# Editing an antibody Fv against a universal stress protein

The target is a universal stress protein from Cyanobacteriota.

Target sequence: MLKNILVALDGSEMGERVIETLDTLALSKDAKVILCHVFLTPESEMELPADRPQQESPTFSYFQIEKQLQSYQEKLSVSSELELVTGEPAEEIIRLANIYKTDLIIIGSRGLMGMKRIVQGSVSSQVVEEANCSVLVVKPR

Starting Fv, with VH and VL each numbered sequentially: VH: EVTLKESGPALVKPTQTLTLTCTFSGFSLTTGTLAVGWIRQPPGKALEWLANIYVFDQKVYNPSLKNRLTISKDTSKNQVVLTMTNMDPVDTATYYCARLTFDLEMVWGQGTMVTVSS VL: DIQMTQSPSSLSASVGDRVTITCLASEDIGDFLAWYQQKPGKAPKLLIYAADNLASGVPSRFSGSGSGTDYTLTISSLQPEDFATYYCQQMKYLPWTFGGGTKVEIK

Backbone model:
Amino acid sequence: MLKNILVALDGSEMGERVIETLDTLALSKDAKVILCHVFLTPESEMELPADRPQQESPTFSYFQIEKQLQSYQEKLSVSSELELVTGEPAEEIIRLANIYKTDLIIIGSRGLMGMKRIVQGSVSSQVVEEANCSVLVVKPR
Amino acid sequence: EVTLKESGPALVKPTQTLTLTCTFSGFSLTTGTLAVGWIRQPPGKALEWLANIYVFDQKVYNPSLKNRLTISKDTSKNQVVLTMTNMDPVDTATYYCARLTFDLEMVWGQGTMVTVSS
Amino acid sequence: DIQMTQSPSSLSASVGDRVTITCLASEDIGDFLAWYQQKPGKAPKLLIYAADNLASGVPSRFSGSGSGTDYTLTISSLQPEDFATYYCQQMKYLPWTFGGGTKVEIK
Repeated sequence: MLKNILVALDGSEMGERVIETLDTLALSKDAKVILCHVFLTPESEMELPADRPQQESPTFSYFQIEKQLQSYQEKLSVSSELELVTGEPAEEIIRLANIYKTDLIIIGSRGLMGMKRIVQGSVSSQVVEEANCSVLVVKPR
Repeated sequence: EVTLKESGPALVKPTQTLTLTCTFSGFSLTTGTLAVGWIRQPPGKALEWLANIYVFDQKVYNPSLKNRLTISKDTSKNQVVLTMTNMDPVDTATYYCARLTFDLEMVWGQGTMVTVSS
Repeated sequence: DIQMTQSPSSLSASVGDRVTITCLASEDIGDFLAWYQQKPGKAPKLLIYAADNLASGVPSRFSGSGSGTDYTLTISSLQPEDFATYYCQQMKYLPWTFGGGTKVEIK
């Protein structure tokens, strides 16, 4: 029986599709959902070059992601909690799944933002390979 | 009730390193806090942001003060520490710490005046 | 860096006057703007956060408005305790930057 669900969200528009997929599951009323987002481990501080656009503060990024995840919580019919963490995405998703004794991880196949450190699809592939529970991979249309 | 208090030396000689400690009460660093930052104000002048440390351990610094600033936290002591190297008389200011919440609210400490002179 | 141009730099007003202070950002800061009040020898006190939200314990005569690059702090009926210096601050971009301040003095 699915009691503990971890939903990994990357801040992209793919998150709507992931939440819609969660809604298609017949969850029990006592199911617990964790919505998580992994911020990439911060690189060293960098001085902004004079010819670059201004760098957004982490405050802006954290606020935007938290508000997006809160809006997803409002759409859910079951209770949910947020987990915002920093680290390597697949490793943190697996760590959270183990901590929360997760029965199912839900993640997008194209997954995470197209940052240079992350190959598209590599996070979902690693989670499928290394997780100790079932993984539902949501594909784009 | 949330309070912050800055502590450190009132007088520093040029070239010395300033170490300031911000101590919190009425909240933990993990409950509702997004970041703790440091801001200074030279006498009669505008406010200048120095650095933030985020609950997720990210650190950001004012690039105009690069390589002079280090910020760290000790959650067990409810403290944030700022270190500023190579102090100069132009760094004479009141130094404030401040707590930023996830809702973008800010609470400031009372400030500590630091004078840099020989 | 984002420049925060605050106007006027000073003003004189009487108790009961409506006071308006403006803050112009050099780029769109997406409502990531705060207003502070500071009295001599005291720390800044938050008045308005996220452009138009009144901070806890702040009298309702204070209000924030604006969006994009243009922001306004309004005091609807100035009180004796409102004579202070007011600052705006943006927190969307690094470094965080403050306006130069507006000193409100008794006429």

All structures and binding outcomes here are predictions, with no measured affinities behind them.

## Candidate 1: VH L34V/F56A

The starting Fv is the first parent. Its VH L34, in CDR-H1, rests against target T59 and Y62, while VH F56, in CDR-H2, meets target Y62 and L84. Shortening both is expected to hurt badly.

The candidate has no reliable modelled pose. Both edits remove nonpolar surface around target Y62, which probably leaves that ring poorly covered.

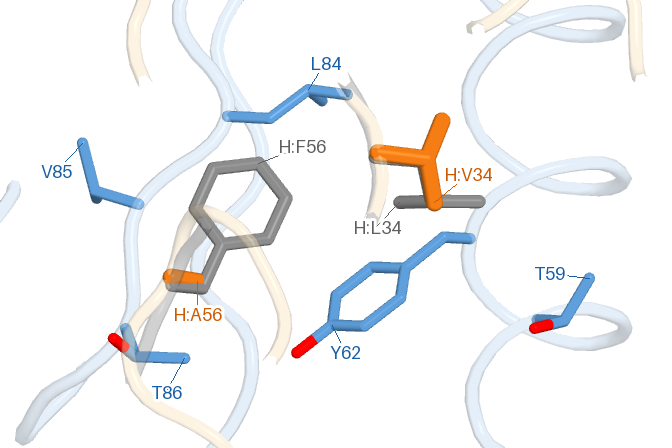
VH L34V/F56A laid onto the parent's pose near target T59, Y62 and L84, with old side chains gray, new ones orange and target residues blue. Dashes in these pictures mark polar contacts in a single prediction; some don't hold up in repeat predictions, and the text doesn't count them.

## Candidate 2: VH L34Y/L104G

VH L34, against target T59 and Y62, becomes tyrosine, and VH L104, the CDR-H3 contact with target F63, becomes glycine. The pair is expected to hurt severely.

No dependable complex emerges. Tyrosine may crowd a space that fits leucine, while glycine gives up a hydrophobic side chain and may loosen the loop.

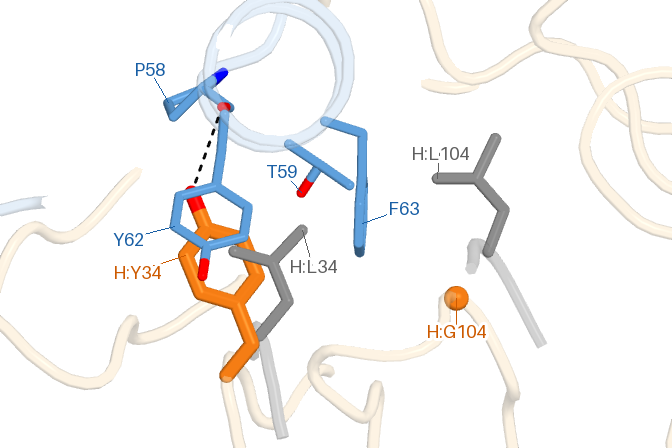
VH L34Y/L104G with target T59, Y62 and F63.

## Candidate 3: VH F102Y and VL E27H

In the parent, VH F102 in CDR-H3 lies against target E66, and VL E27 in CDR-L1 hydrogen-bonds to target Q54. These edits are expected to hurt.

The new contacts are uncertain. Histidine may not reproduce glutamate's hydrogen bond, but its effect cannot be separated from that of the added tyrosine hydroxyl.

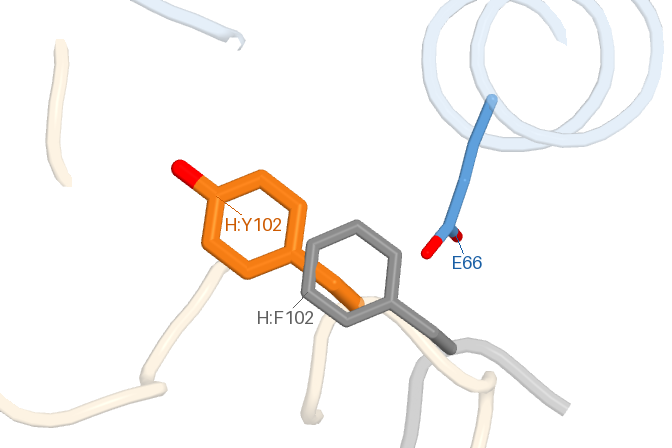
VH F102Y beside target E66.

## Candidate 4: VH L100S and VL K92S/L94N

VH L100 touches target T59. In CDR-L3, VL K92 leans on target F60 and VL L94 on target S57 and P58, and their backbones pair with those of target S57 and Q55, respectively. Making all three small and polar is expected to hurt greatly.

The Fv cannot be placed with confidence. Backbone hydrogen bonds remain chemically possible, but may depend on side-chain packing to hold the loop in register.

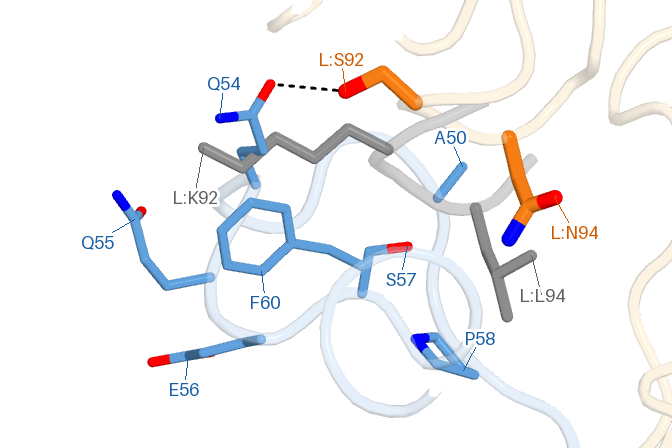
VL K92S/L94N with target Q55, S57, P58 and F60.

## Candidate 5: VH Y54R and VL F32E/W96K

Three aromatic residues become charged. VH Y54 contacts target P58, T59 and Y62, hydrogen-bonding to both the side chain and backbone of T59. VL F32 meets target F60 and F63, and VL W96 grazes target S57 and T59. The combination is expected to hurt heavily.

With no trustworthy pose, the explanation rests on chemistry: burying charges where rings sat probably costs both hydration and packing.

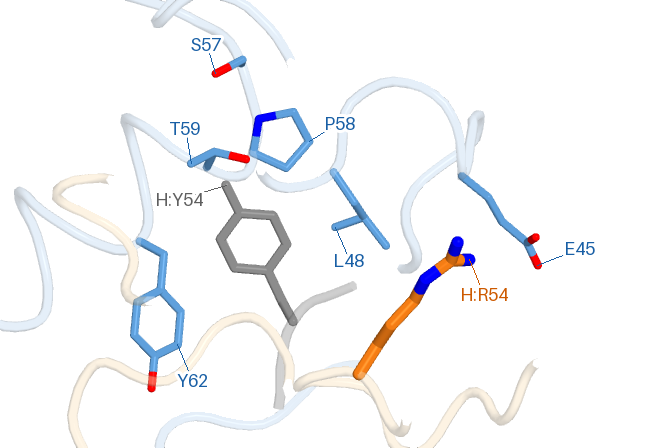
VH Y54R with target P58, T59 and Y62.

## Candidate 6: VH D103S and VL K92V

VH D103 in CDR-H3 forms a salt bridge with target K67, while VL K92 touches target F60 and pairs with the target S57 backbone. Replacing them is expected to hurt a great deal.

The binding geometry is unresolved. Serine cannot make a salt bridge, and short, branched valine may not reach target F60 as lysine does.

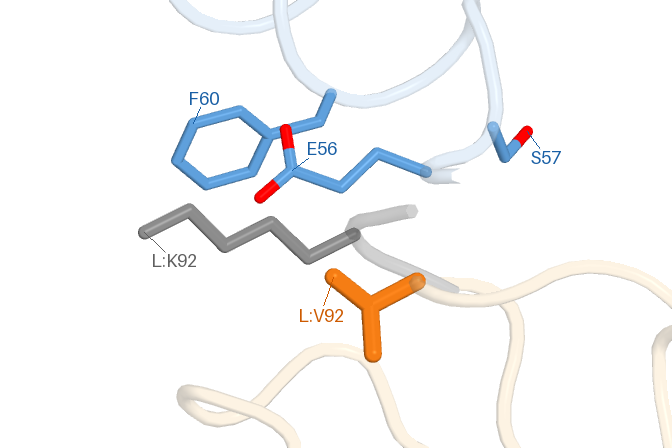
VL K92V with target E56, S57 and F60.

## Candidate 7: VH K59Y and VL M91Y

Tyrosine replaces two marginal contacts: VH K59 brushes target E45, and VL M91 brushes target S57 and T59. This is expected to hurt.

No convincing pose is available, and such faint original contacts do not explain the result. A light touch need not mean there is room for a ring.

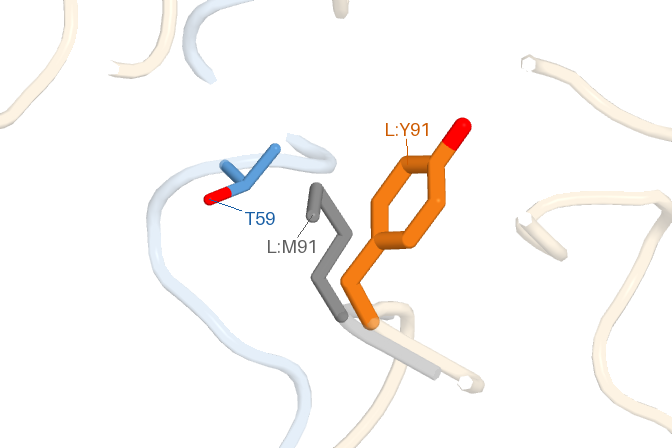
VL M91Y beside target T59.

## Candidate 8: VH Q58E/V60S and VL K92V

In CDR-H2, VH Q58 contacts target P42 and P58 and hydrogen-bonds to target Y62, while VH V60 also meets target P58. VL K92 lies along target S57 and F60. Together the edits are expected to hurt markedly.

The complex is too uncertain to read. A carboxylate and a hydroxyl may be poor partners for nonpolar proline rings. VL K92V now appears in two poor candidates, though never alone.

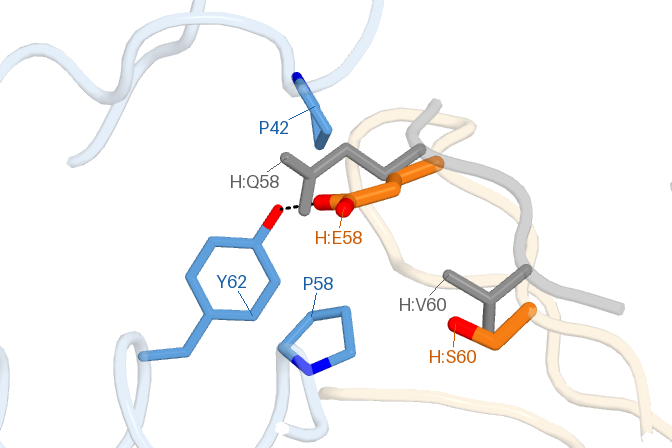
VH Q58E/V60S with target P42, P58 and Y62.

## Candidate 9: VH F102H and VL K92R/W96L

VH F102 rests on target E66, VL K92 engages target S57 and F60, and VL W96 only skims target S57 and T59. These edits are expected to help, and all three pass into the new parent.

VH H102 stays against target E66 and adds a hydrogen bond to it. VL R92 keeps lysine's contacts, adding a salt bridge with target E56 and another hydrogen bond from its backbone to target S57. VL L96 hardly reaches target S57, while nearby VL M91 settles onto target T59.

The gain plausibly comes from giving two target glutamates polar partners while preserving the packing. Removing tryptophan's bulk may also let CDR-L3 sit closer, so the credit cannot be assigned to one edit.

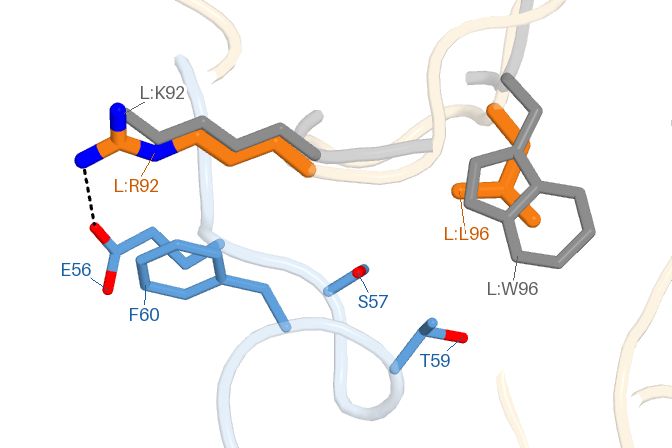
VL K92R/W96L with target E56, S57, T59 and F60.

## Candidate 10: VH F56I/H102R

VH F56 contacts target Y62 and L84, and VH H102 hydrogen-bonds to target E66. Isoleucine and arginine here are expected to help, so this candidate becomes the parent.

VH I56 retains both contacts, reaches target F39 and hydrogen-bonds through its backbone to target T86. VH R102 forms a salt bridge with target E66 and lies against target Y62. The unedited VH Q58 gains a hydrogen bond to the target L40 backbone.

Arginine likely suits this helix because it offers both a complementary charge and a long packing surface. Isoleucine stays hydrophobic, with more bulk than the alanine of candidate 1, and may let CDR-H2 approach the target's strands.

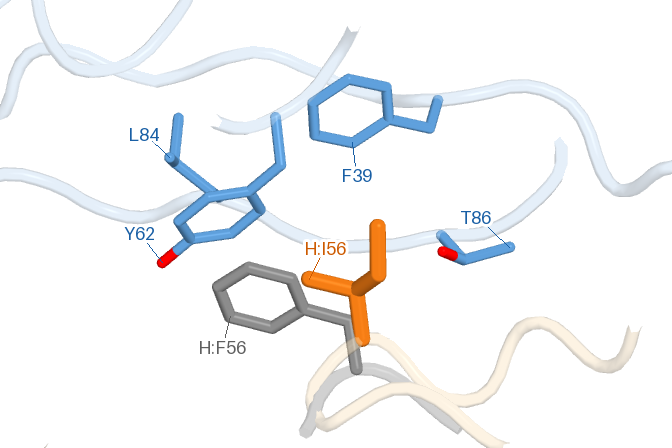
VH F56I with target F39, Y62, L84 and T86.

## Candidate 11: VH L34Q/K59Y and VL Y93L

VH L34 sits on target T59 and Y62, VH K59 now grazes target P42, and VL Y93 spans target Q54 and E56. The three edits are expected to hurt substantially.

Neither VH Q34 nor VH Y59 holds a consistent contact, and VL L93 keeps only target E56. VH T33 picks up target Y62 and E66, but VH I56 loses target L84, and VH Q58 loses target L40 and T86. Losing a hydrophobic anchor may shift the VH loops, and the contacts gained apparently do not compensate.

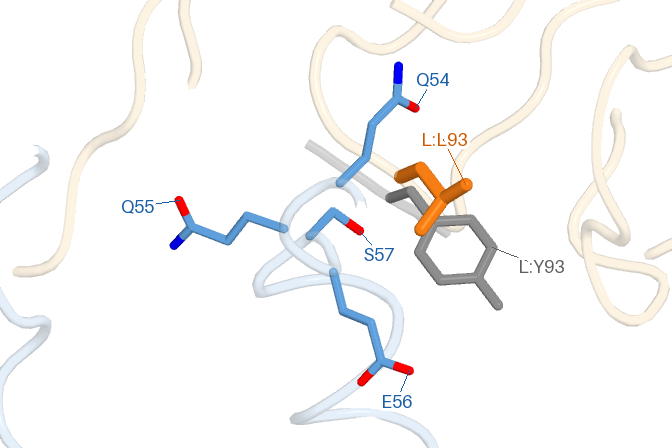
VL Y93L with target Q54 and E56.

## Candidate 12: VH L34I/Y54F

VH L34, against target T59 and Y62, becomes its isomer. VH Y54, which touches target P58 and T59 and hydrogen-bonds to the latter, loses its hydroxyl. The pair is expected to hurt sharply.

No pose can be trusted. Phenylalanine cannot make the hydroxyl's hydrogen bonds, and isoleucine branches nearer the backbone, so either edit could spoil a close fit. Chemical similarity does not guarantee tolerance.

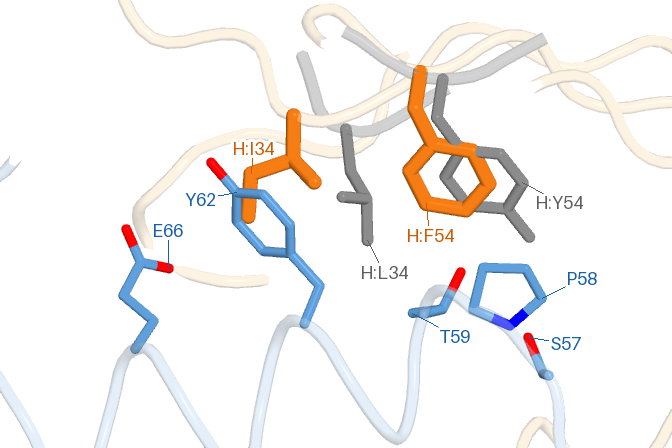
VH L34I/Y54F with target P58, T59 and Y62.

## Candidate 13: VH I56F and VL R92K

Two positions return to their starting residues. VH I56 contacts target F39, Y62, L84 and T86, while VL R92 engages target E56, S57 and F60. Reverting them is expected to hurt.

Their packing survives, but VH F56 lacks the backbone hydrogen bond to target T86, and VL K92 lacks the salt bridge to target E56. VH Q58 trades target L40 and T86 for a hydrogen bond to target Y62. This suggests that the lost polar contacts matter, without showing which matters more.

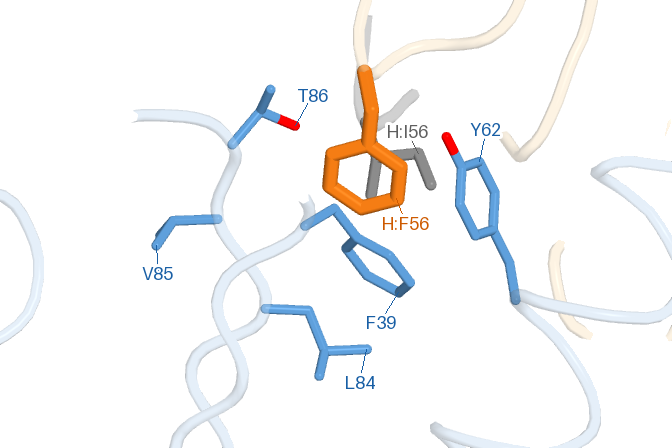
VH I56F with target F39, Y62, L84 and T86.

## Candidate 14: VH L104Y and VL F32W

VH L104 touches target F63, and VL F32 touches target F60 and F63. Enlarging both is expected to hurt considerably.

The larger rings keep the same partners and find no new ones. Meanwhile VH L34 and VL M91 lose their packing against target T59, and VL R92 loses a backbone hydrogen bond to target S57. The extra bulk probably props the interface apart.

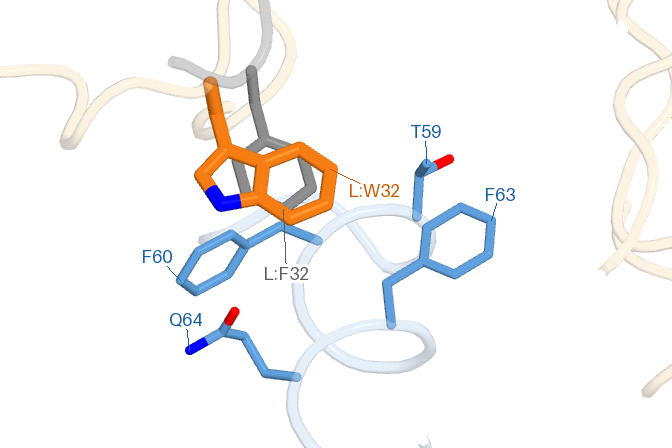
VL F32W with target T59, F60 and F63.

## Candidate 15: VH T30S/Q58E/R102F

VH T30 has no lasting target contact. VH Q58 hydrogen-bonds to the target L40 backbone and touches target P42 and T86, while VH R102 engages target Y62 and E66. This set is expected to hurt strongly.

VH S30 stays out of contact, and VH E58 turns to target P58 and Y62. VH F102 touches target E66 and L84 without a salt bridge, and VH I56 shifts its packing from target L84 to T86. Likely costs are the lost charge pair and glutamate's inability to donate a hydrogen bond as glutamine can.

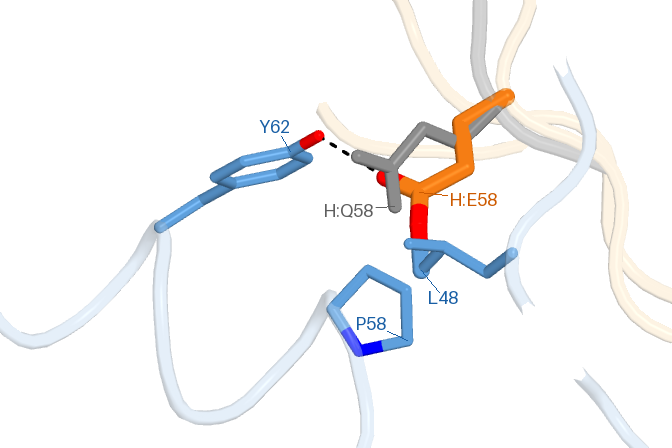
VH Q58E near target L48, P58 and Y62, with the parent laid onto the candidate's pose.

## The best design

Candidate 10 is the best overall, carrying VH F56I/F102R and VL K92R/W96L. Together these edits are expected to help greatly relative to the start, and the interface is modelled with moderate confidence.

Final sequence: VH: EVTLKESGPALVKPTQTLTLTCTFSGFSLTTGTLAVGWIRQPPGKALEWLANIYVIDQKVYNPSLKNRLTISKDTSKNQVVLTMTNMDPVDTATYYCARLTRDLEMVWGQGTMVTVSS VL: DIQMTQSPSSLSASVGDRVTITCLASEDIGDFLAWYQQKPGKAPKLLIYAADNLASGVPSRFSGSGSGTDYTLTISSLQPEDFATYYCQQMRYLPLTFGGGTKVEIK

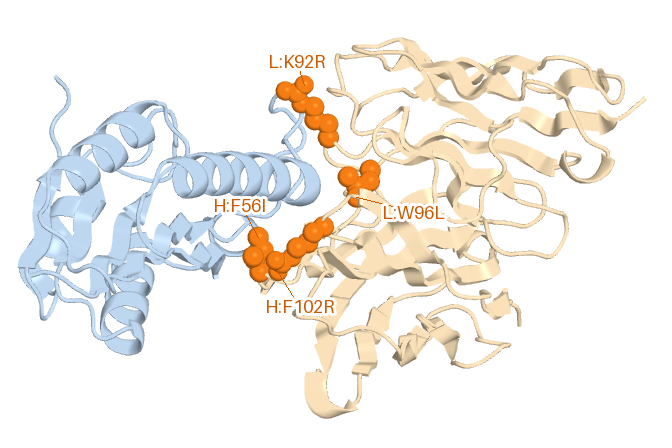
The final complex, with the target pale blue, the binder pale orange and side chains that differ from the start as orange spheres.

## What this target wants

The predictions favor a closely fitted core around target P58, T59, F60, Y62 and F63. That means leucines at VH 34, 100 and 104, phenylalanine at VL 32, and a tyrosine at VH 54 that hydrogen-bonds to target T59. They also favor keeping VL Y93 and L94, where CDR-L3 runs along target Q54 to S57 and pairs with the target backbone.

Around that core, they favor arginines at VH 102 and VL 92, facing target E66 and E56. Near target F39, L40 and T86, they favor a branched hydrophobic residue at VH 56 and a neutral amide at VH 58. Leucine appears acceptable at VL 96.

They disfavor shrinking core side chains or making them polar, adding bulk against target F60 and F63, and removing the partners of the target's charges. Because every candidate combines edits, each single-position preference remains an inference.